The target is molybdopterin-guanine dinucleotide biosynthesis protein B, from Bacteria; the sequence shown may be only one domain of it.

Target sequence: MKSLVHIVGKKNHGKTTLIEELIAEFVRRGMRIGTIKHSSHRHELDAPGKDSHRHRQAGGSPAAVVTPETIGVFLPRAADKDFYGVLSPLYAACDLILVEGDIDGPGLKIEVWRRGLDTVPYAAEGRDIHAVVTDDPVEVRAPRWSRRDVAALADKILATVVARRPEKA

Starting binder, a 75-residue miniprotein: GSDRSVWTLRIIVILFTEDGYDEYEVFVTFLSESADGLTDDELEEIFESVEEFLEALPEYAEGEYIVTVQLINDN

Backbone model:
Amino acid sequence: MKSLVHIVGKKNHGKTTLIEELIAEFVRRGMRIGTIKHSSHRHELDAPGKDSHRHRQAGGSPAAVVTPETIGVFLPRAADKDFYGVLSPLYAACDLILVEGDIDGPGLKIEVWRRGLDTVPYAAEGRDIHAVVTDDPVEVRAPRWSRRDVAALADKILATVVARRPEKA
Amino acid sequence: GSDRSVWTLRIIVILFTEDGYDEYEVFVTFLSESADGLTDDELEEIFESVEEFLEALPEYAEGEYIVTVQLINDN
């Protein structure tokens, strides 16, 4: 698996927007960028393809949402395999992989934080955060990187990834 | 063609659980070498990557999931 960079932060601190801007910047530089977003939901009634799922749970005939791109399969929530490893074929040619969230996952953690949401950054809570992206005052040991200049932020991310990579294939 | 096109391979994986589901949105975004489509080499690489992923997914999974695969021209 190529280097994973997790963009983390508490709700509404701007993770998704920063990731979109970073993708645009890295692609402008000619890079191939993978991204991953994981969301957990507690009620299956909101799931895409829920008619197929409910029919199977109730013991009815198998039903599927059938499109050229869709295969209906159910998985246990606590699967023990490394899902990032399963994704390796998709990311083999990527220069970088950005993961939205998953603060406990493998890889480099970069936090996005802004004042005014009555929160403390993960970096101030002792979590393993390499840098905090913010333009607001905050007391953290990790370096603070400015949010305002996305190209400079992209440079810092790439420099960190290169410094941590043992050998490039 | 001197202009390059931006493309995204989008894969959505829905993993159903007893009380809900997990959703993984997986994207690979890149510039094609071609201005108006994907080259044959780029298409072959994508199909091989998707095929390998789809072949591995059932061994990871013990239940039901949904996979959506799209190629999106972002220009």
């Amino acid at each position: 698996m190529k280097s994973l960079v997790h963009i983390v932060g508490k709700k509404n601190h701007g993770k998704t927007t920063l990731i979109e801007e970073l993708i645009a910047e890295f692609v402008r530089r000619g890079m191939r960028i993978g991204t991953i977003k994981h969301s957990s939901h507690r009620h299956e009634l909101d799931a895409p393809g829920k008619d197929s799922h409910r029919h199977r749970q109730a013991g009815g005939s198998p039903a599927a949402v059938v499109t050229p791109e869709t295969i209906g399969v159910f998985l246990p929530r606590a699967a023990d395999k490394d899902f990032y490893g399963v994704l390796s074929p998709l990311y083999a040619a990527c220069d970088l992989i950005l993961v939205e969230g998953d603060i406990d996952g493998p890889g480099l953690k970069i936090e996005v934080w802004r004042r005014g949401l009555d929160t403390v950054p993960y970096a101030a809570e002792g979590r393993d955060i390499h840098a905090v992206v913010t333009d607001d005052p905050v007391e953290v040991r990790a370096p603070r990187w400015s949010r305002r200049d996305v190209a400079a932020l992209a440079d810092k991310i790439l420099a960190t990834v290169v410094a941590r990579r043992p050998e490039k294939a | 063609g001197s202009d390059r096109s931006v493309w995204t391979l989008r894969i959505i994986v829905i993993l159903f659980t007893e009380d809900g589901y997990d959703e993984y949105e997986v994207f690979v975004t890149f510039l094609s070498e071609s201005a108006d489509g994907l080259t044959d080499d780029e298409l072959e690489e994508i199909f091989e990557s998707v095929e390998e992923f789809l072949e591995a997914l059932p061994e990871y999974a013990e239940g039901e999931y949904i996979v959506t695969v799209q190629l999106i021209n972002d220009n």

Every structure and every effect discussed here is computed, not measured: a likely but unverified prediction from a structural model.

Take Y24, in the middle of the binder's second strand, where its ring rests against the target's H38 and F83. What happens if another aromatic residue, a larger one, takes its place, as in Y24W? The mutant is predicted to bind more tightly than the starting design, so W24 is carried forward. In the new model the binder settles a little differently, and W24 still meets H38 and F83 but now also reaches the target's I36, Y84 and L87. The likely reason is size: the indole offers more nonpolar surface to a mostly greasy patch.

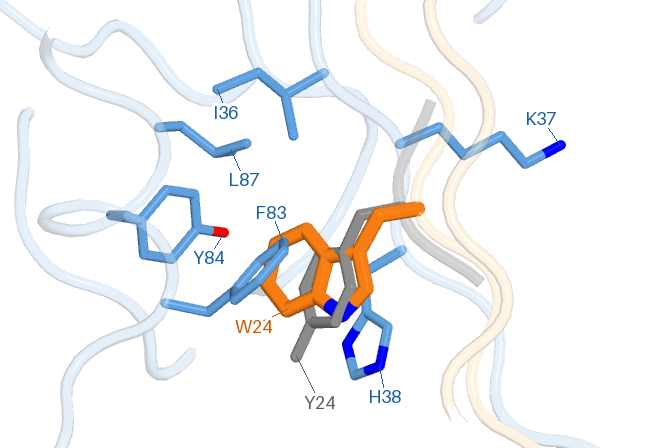
Y24W in close-up, with the old side chain in gray, the new one in orange and the target's I36, K37, H38, F83, Y84 and L87 in blue. The close-ups each come from a single predicted structure, whose polar contacts are dashed; some don't hold up in repeat predictions, and the text doesn't count them.

Now move to the loop just before that strand. D19 pairs with the target's H43 there, backbone to backbone. What does one extra methylene do, in D19E, if the acid stays an acid? The mutation is predicted to be tolerated, with no real change, and the working design keeps D19. The backbone pairing with H43 survives, and E19 adds a salt bridge with the target's R42. On the other side of the ledger, the binder's F16 and Y21 lose their contacts with the target's A47. Perhaps the new charge pairing and those losses roughly cancel.

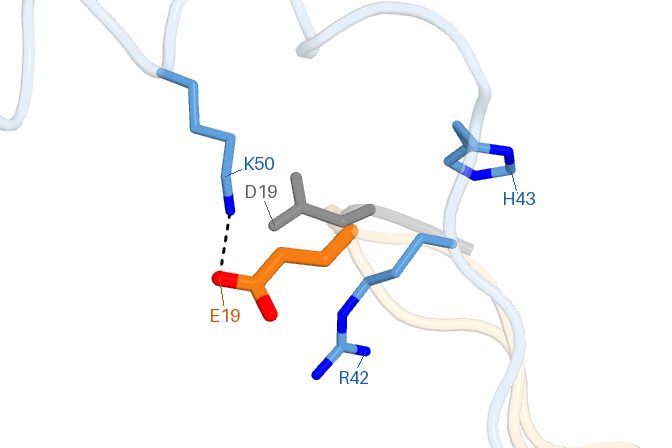
D19E beside the target's R42, H43 and K50, with the old binder laid onto the new pose.

Three residues along, D22 hydrogen-bonds to the target's H38 and S40 and lies against H38. Histidine can also form hydrogen bonds, so can it stand in for the acid, in D22H? The modelled interaction gets much weaker, and D22 stays. The model no longer places the mutant reliably against the target, so there are no new contacts to interpret. A plausible reason is charge: aspartate is negative, histidine is neutral or positive, and this stretch of the target is rich in histidines and has basic residues nearby.

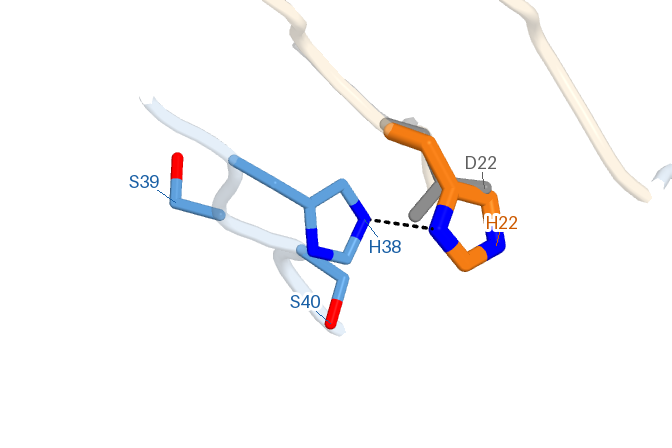
D22H, drawn with the target's H38, S39 and S40.

What if a side chain in the middle of the interface is cut down rather than built up? V26, on the second strand, sits against the target's L87, and V26A trims it to a single methyl. The mutant is predicted to bind more tightly, and A26 joins the working design. Yet its contacts look poorer: A26 makes only slight contact with T35, L87, L90 and Y91, and the binder's S49 loses its hydrogen bond to the backbone of P89 as the pose moves. The contacts do not account for the gain; relief of crowding is one possibility.

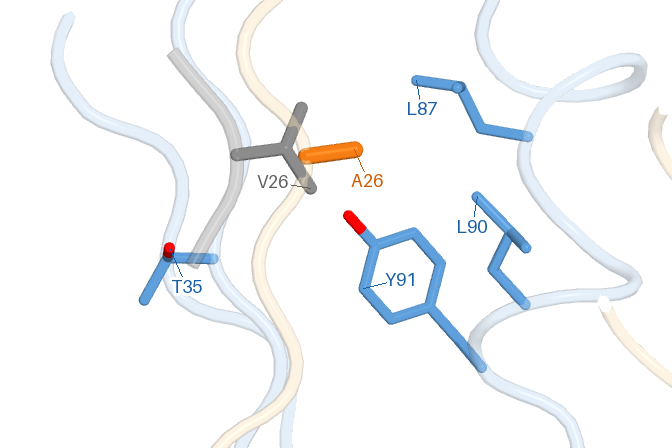
V26A, with the target's T35, L87, L90 and Y91.

Across from that strand, on the binder's helix, F53 nestles among the target's V86, L87 and L90. Is a ring of any kind enough here? F53H tests it with a smaller, polar ring. The mutation is predicted to be severely damaging, and F53 is retained. The model gives no dependable placement for this mutant, so what H53 might touch cannot be said. The probable cause is polarity, since an imidazole is a poor substitute for a phenyl ring among nonpolar side chains.

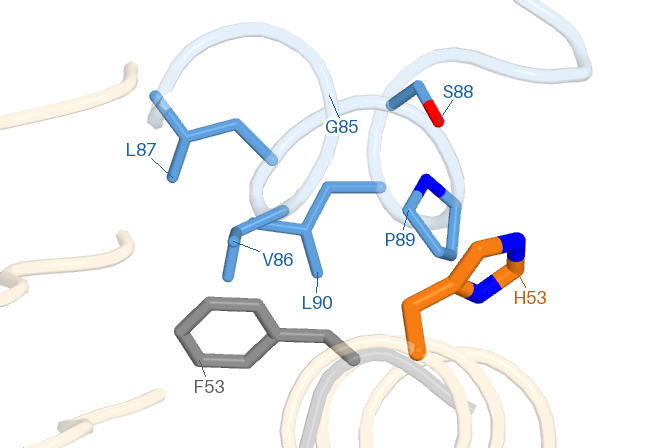
F53H laid onto the earlier design's pose, with the target's G85, V86, L87, S88, P89 and L90.

Back on the second strand, F27 is a large hydrophobic residue whose only listed contact is a backbone-to-backbone hydrogen bond with the target's T35. Its side chain seems to contribute little. So what does F27S do, exchanging the ring for a small hydroxyl? The mutant is predicted to bind more tightly, and S27 is carried forward. The backbone pairing remains and S27 adds a further hydrogen bond to T35, while the binder's E45 loses its salt bridge with the target's R32. A small polar side chain probably suits a threonine neighbour better than a phenyl ring does.

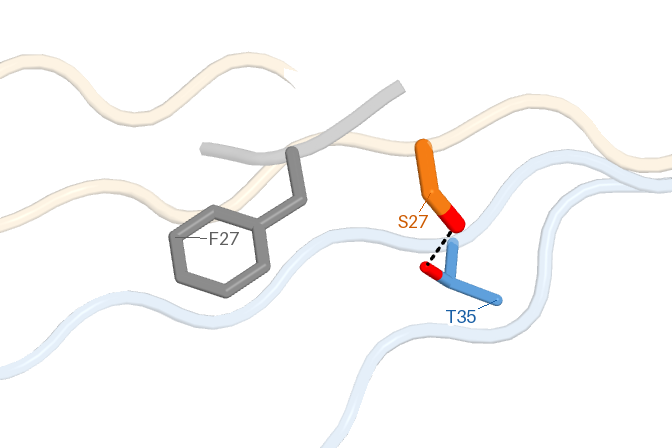
F27S, facing the target's T35.

How much does one methylene matter on the first strand? I11 leans on the target's L90, and I11V shortens it slightly while keeping it branched and greasy. The predicted effect is neutral, and I11 stays in the working design. V11 still rests on L90. Around it, A26 now makes firmer contact with the target's L87 and Y91, but S27 loses its side-chain hydrogen bond to T35. The two residues are chemically so alike that a small effect is no surprise.

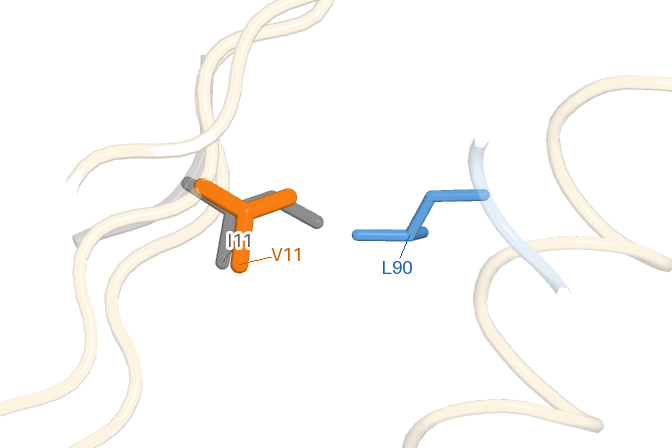
I11V near the target's L90, with the old binder laid onto the new pose.

Further along the helix from F53 comes A56, which only grazes the target's V86. Could a longer, polar side chain find a partner there? A56N asks exactly that. The mutation is predicted to be tolerated, leaving the strength of the interaction about where it was, and the working design keeps A56. N56 touches V86 and P89, but only lightly, and forms no hydrogen bond to the target. With so little contact before or after, there is probably not much to gain or lose.

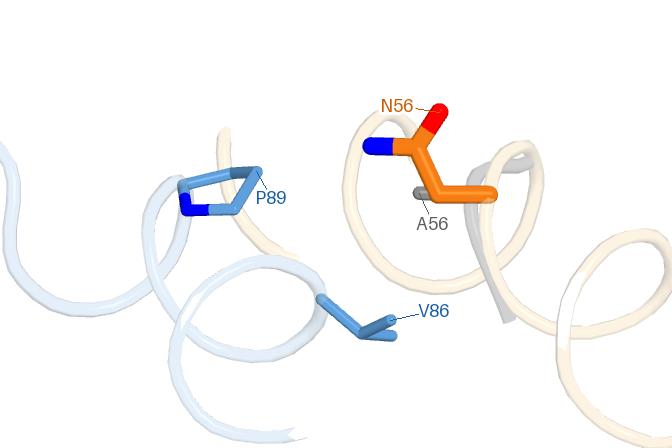
A56N, with the target's V86 and P89 and the old binder laid onto the new pose.

What if three contact residues change at once, in Y21H/S49E/E52Q? Y21, on the second strand, pairs with the target's H41 through its backbone and lies against H41, H43 and L45. On the helix, S49 lightly touches P89 and L90, and E52 sits against P89. Together the changes are predicted to be very damaging, and none is kept. H21 holds on to H41 but loses H43 and L45, Q52 makes weaker contact with P89, and W24 lets go of L87. E49 does gain a salt bridge with the target's R32, which evidently does not make up the difference. The smaller ring at 21 may be part of the cause, but nothing here separates the three.

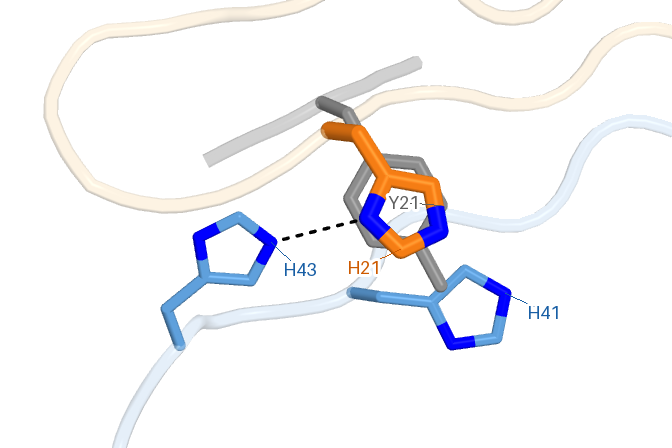
Y21H, from the triple mutant, by the target's H41 and H43, with the old binder laid onto the new pose.

Does a residue away from the interface matter? A35 lies in the loop between the second strand and the helix, with no lasting contact to the target, and A35E gives it a negative charge. The mutant is predicted to bind about as well as the working design, which keeps A35. The pose adjusts, but E35 finds no steady partner on the target either. Distance is the simplest explanation.

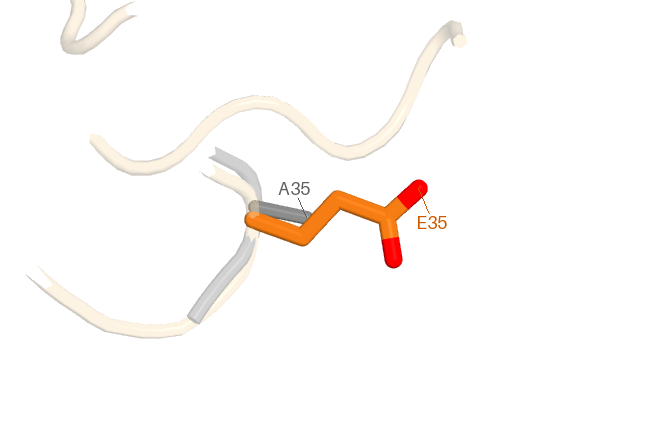
A35E, with the old binder laid onto the new pose and no target residue near enough to draw.

And a charge of the opposite sign, close to the binder's start? S2 also has no lasting contact with the target, and S2K replaces it with a long, positive side chain. This too is predicted to make no real difference, so S2 stays for now. K2 reaches nothing on the target, which again fits a position outside the interface.

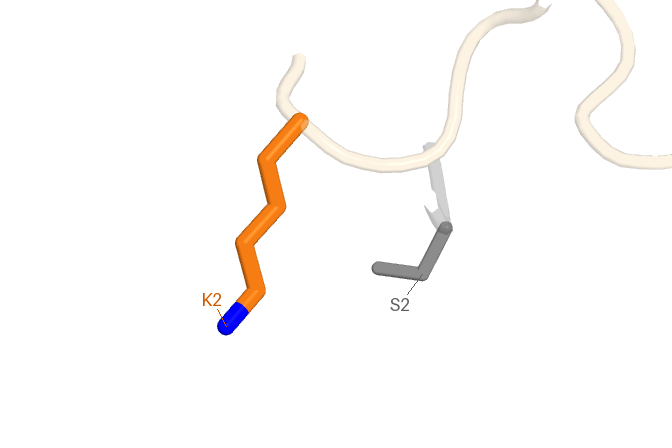
S2K, with the old binder laid onto the new pose and no target residue near enough to draw.

Now consider three glutamates replaced together, in E18Y/E25R/E59L. E18, in the loop before the second strand, brushes the target's R56 and F74. E25, on that strand, pairs backbone to backbone with K37. E59, near the end of the helix, has no steady contact. What follows when all three acids go? The modelled interaction gets much weaker, and the working design keeps its glutamates. The mutant has no trustworthy placement, so its contacts cannot be read. Losing negative charge near the target's R56 and K37 is a reasonable suspect, though the model does not say which mutation matters.

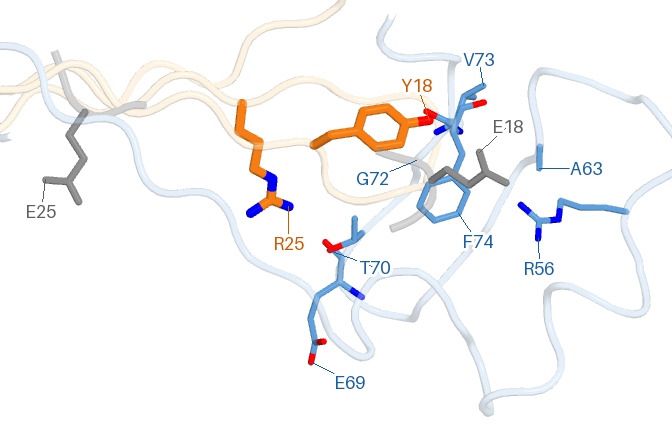
E18Y and E25R laid onto the earlier design's pose, with the target's R56, A63, E69, T70, G72, V73 and F74.

Return to F53, still set among V86, L87 and L90. A larger aromatic side chain went in at position 24; what does one do here, in F53W? The mutant is predicted to bind far more weakly, and F53 remains. W53 gains a hydrogen bond to the backbone of V86 and touches P89 and L90, but its own contact with L87 disappears. Elsewhere W24 loses L87, L57 loses F83 and E52 loses P89. The indole is probably too big for the space the phenyl ring fills, pushing neighbours out of place.

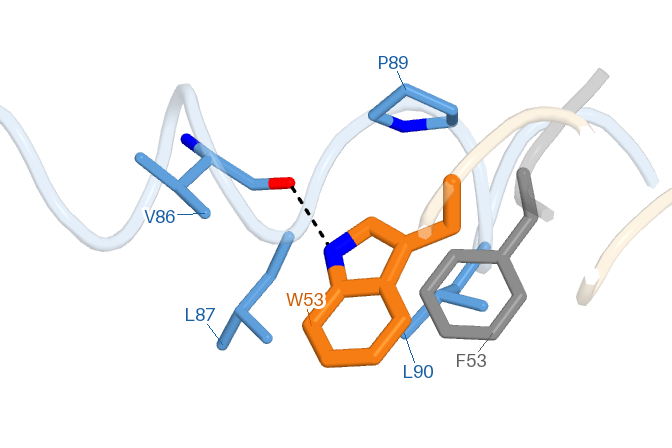
F53W, with the target's V86, L87, P89 and L90.

What happens when hydrophobic bulk is added in several places, in F16W/T17V/L31F? F16, at the end of the first strand, has no steady contact in the working design. Its neighbour T17 lies against the target's R77, and L31, at the far end of the second strand, against V27. The combination is predicted to be damaging, and none of it is carried forward. F31 reaches R28 and G30 as well as V27, while W16 only skims L75 and V17 only skims R42. Y21 and D22 both gain bonds to R42, by backbone and by salt bridge. The contacts give no clear reason for the decline; exchanging T17's contact with R77 for a faint one may contribute.

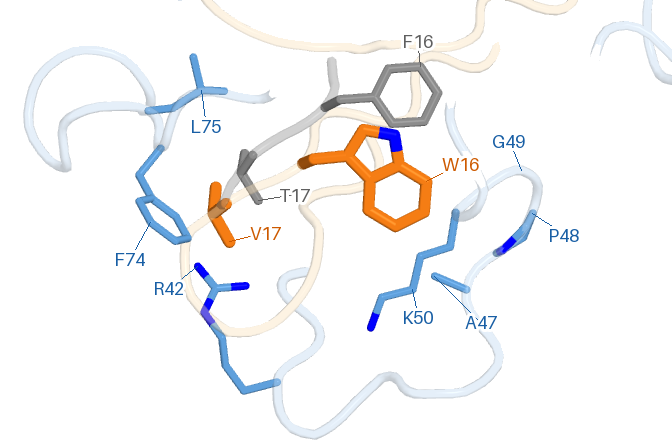
F16W and T17V, with the target's R42, A47, P48, G49, K50, F74 and L75.

Position 17 can also take a charge. In S2K/T17E/P58E, S2 and P58, the latter near the end of the helix, have no steady contact with the target, while T17 still lies against R77. What do one added base and two added acids do together? The mutant is predicted to bind more tightly, and all three mutations enter the working design. E17 touches R42 only lightly, and K2 and E58 touch nothing. Again Y21 and D22 gain their bonds to R42, and A56 now rests on V86. Since the previous mutant shows those same R42 bonds without benefit, they cannot explain the gain alone. Negative charge near the target's arginines may help. S2K made no difference by itself, but T17E and P58E are never separated.

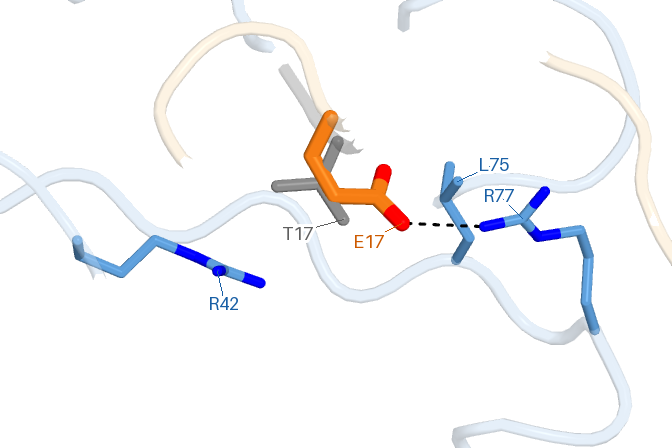
T17E near the target's R42, L75 and R77, with the old binder laid onto the new pose.

If F53 is there for its greasiness, can an aliphatic side chain do the job? F53I keeps the hydrophobic character and drops the ring. The mutant is predicted to bind more weakly, though the drop is less severe than with histidine or tryptophan, and F53 stays. I53 touches V86, L87 and L90 as before and adds P89, so its own contacts do not reveal the problem. Nearby, W24 loses L87 and I11 loses L90, while L9, A26 and V28 pick up contacts. Perhaps the flat phenyl ring simply fills this site better.

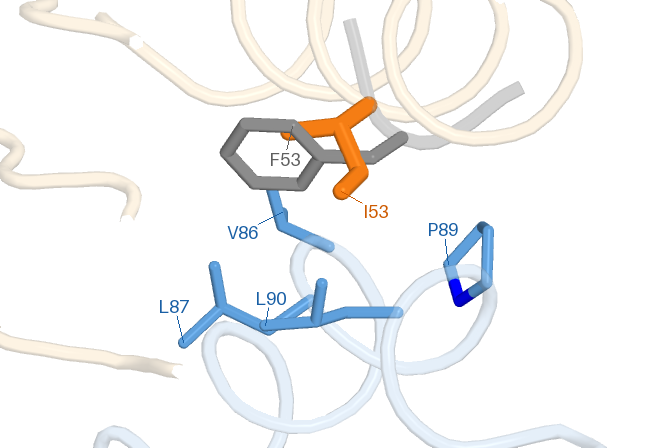
F53I, with the target's V86, L87, P89 and L90.

A56 now rests more firmly on V86 than when asparagine was first tried there. Does the changed background alter the answer for A56N? The mutation is again predicted to be tolerated, with no clear gain, and A56 is kept. This time N56 does form a hydrogen bond, to the backbone of V86, and stays against that residue, while A26 also touches L87. One possible reading is that the new bond is offset by the cost of stripping water from a polar side chain.

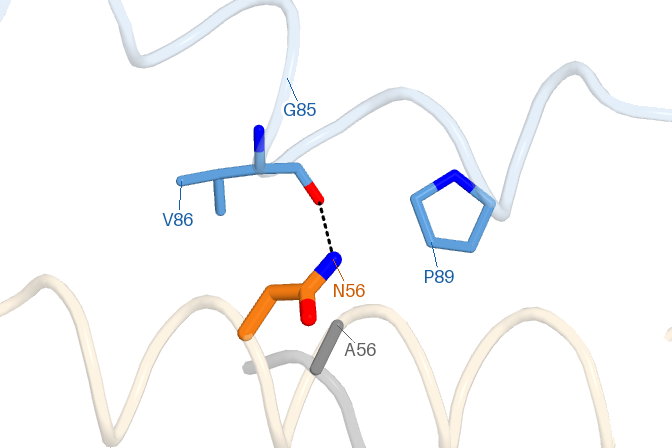
A56N in the updated working design, with the target's G85, V86 and P89.

Finally, what does a single hydroxyl do on F16, which has no steady contact with the target? F16Y adds one and leaves the ring in place. The predicted strength of binding is essentially unchanged, and F16 stays. Y16 makes no lasting contact either, which probably explains the small effect.

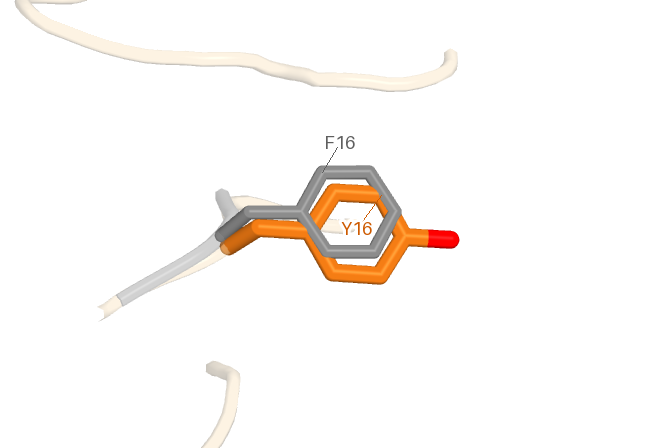
F16Y, with no target residue near enough to draw.

The overall best is therefore the working design carrying Y24W, V26A, F27S, S2K, T17E and P58E, and it is predicted to bind far more tightly than the starting binder.

Final sequence: GKDRSVWTLRIIVILFEEDGYDEWEASVTFLSESADGLTDDELEEIFESVEEFLEALEEYAEGEYIVTVQLINDN

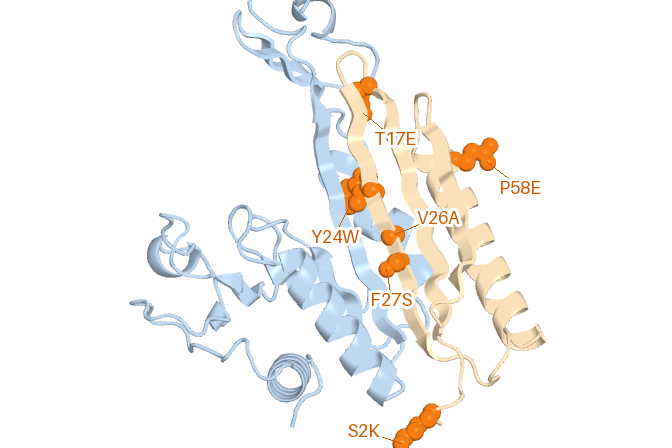
The whole final complex, with the target in pale blue, the binder in pale orange and the side chains that differ from the start as orange spheres.

What, then, does this target want from a binder? The predictions favor a strand, here residues 19 to 29, that pairs backbone to backbone with the target's strand from T35 to H43. Along it, position 24 favors a broad aromatic side chain over H38, F83 and L87; position 26 a small one; and position 27 a small polar one beside T35. Position 22 favors an acid facing H38, S40 and R42, and histidine is best avoided there.

On the helix, position 53 favors phenylalanine against V86, L87 and L90. Polar histidine and bulky tryptophan are both predicted to cost a great deal, and isoleucine somewhat less. Position 56 accepts alanine or asparagine, and position 11 accepts isoleucine or valine against L90. L57 and Y60 also line this nonpolar patch, but were never varied.

Some lessons stay tentative because mutations came together. Acids near the target's basic residues look favorable, with glutamate at 17 part of a helpful set and the loss of glutamates at 18, 25 and 59 part of a harmful one. Changing Y21 along with S49 and E52 also looks risky. Positions 2, 16 and 35, which lack steady contacts, tolerate the single changes tried and offer little leverage.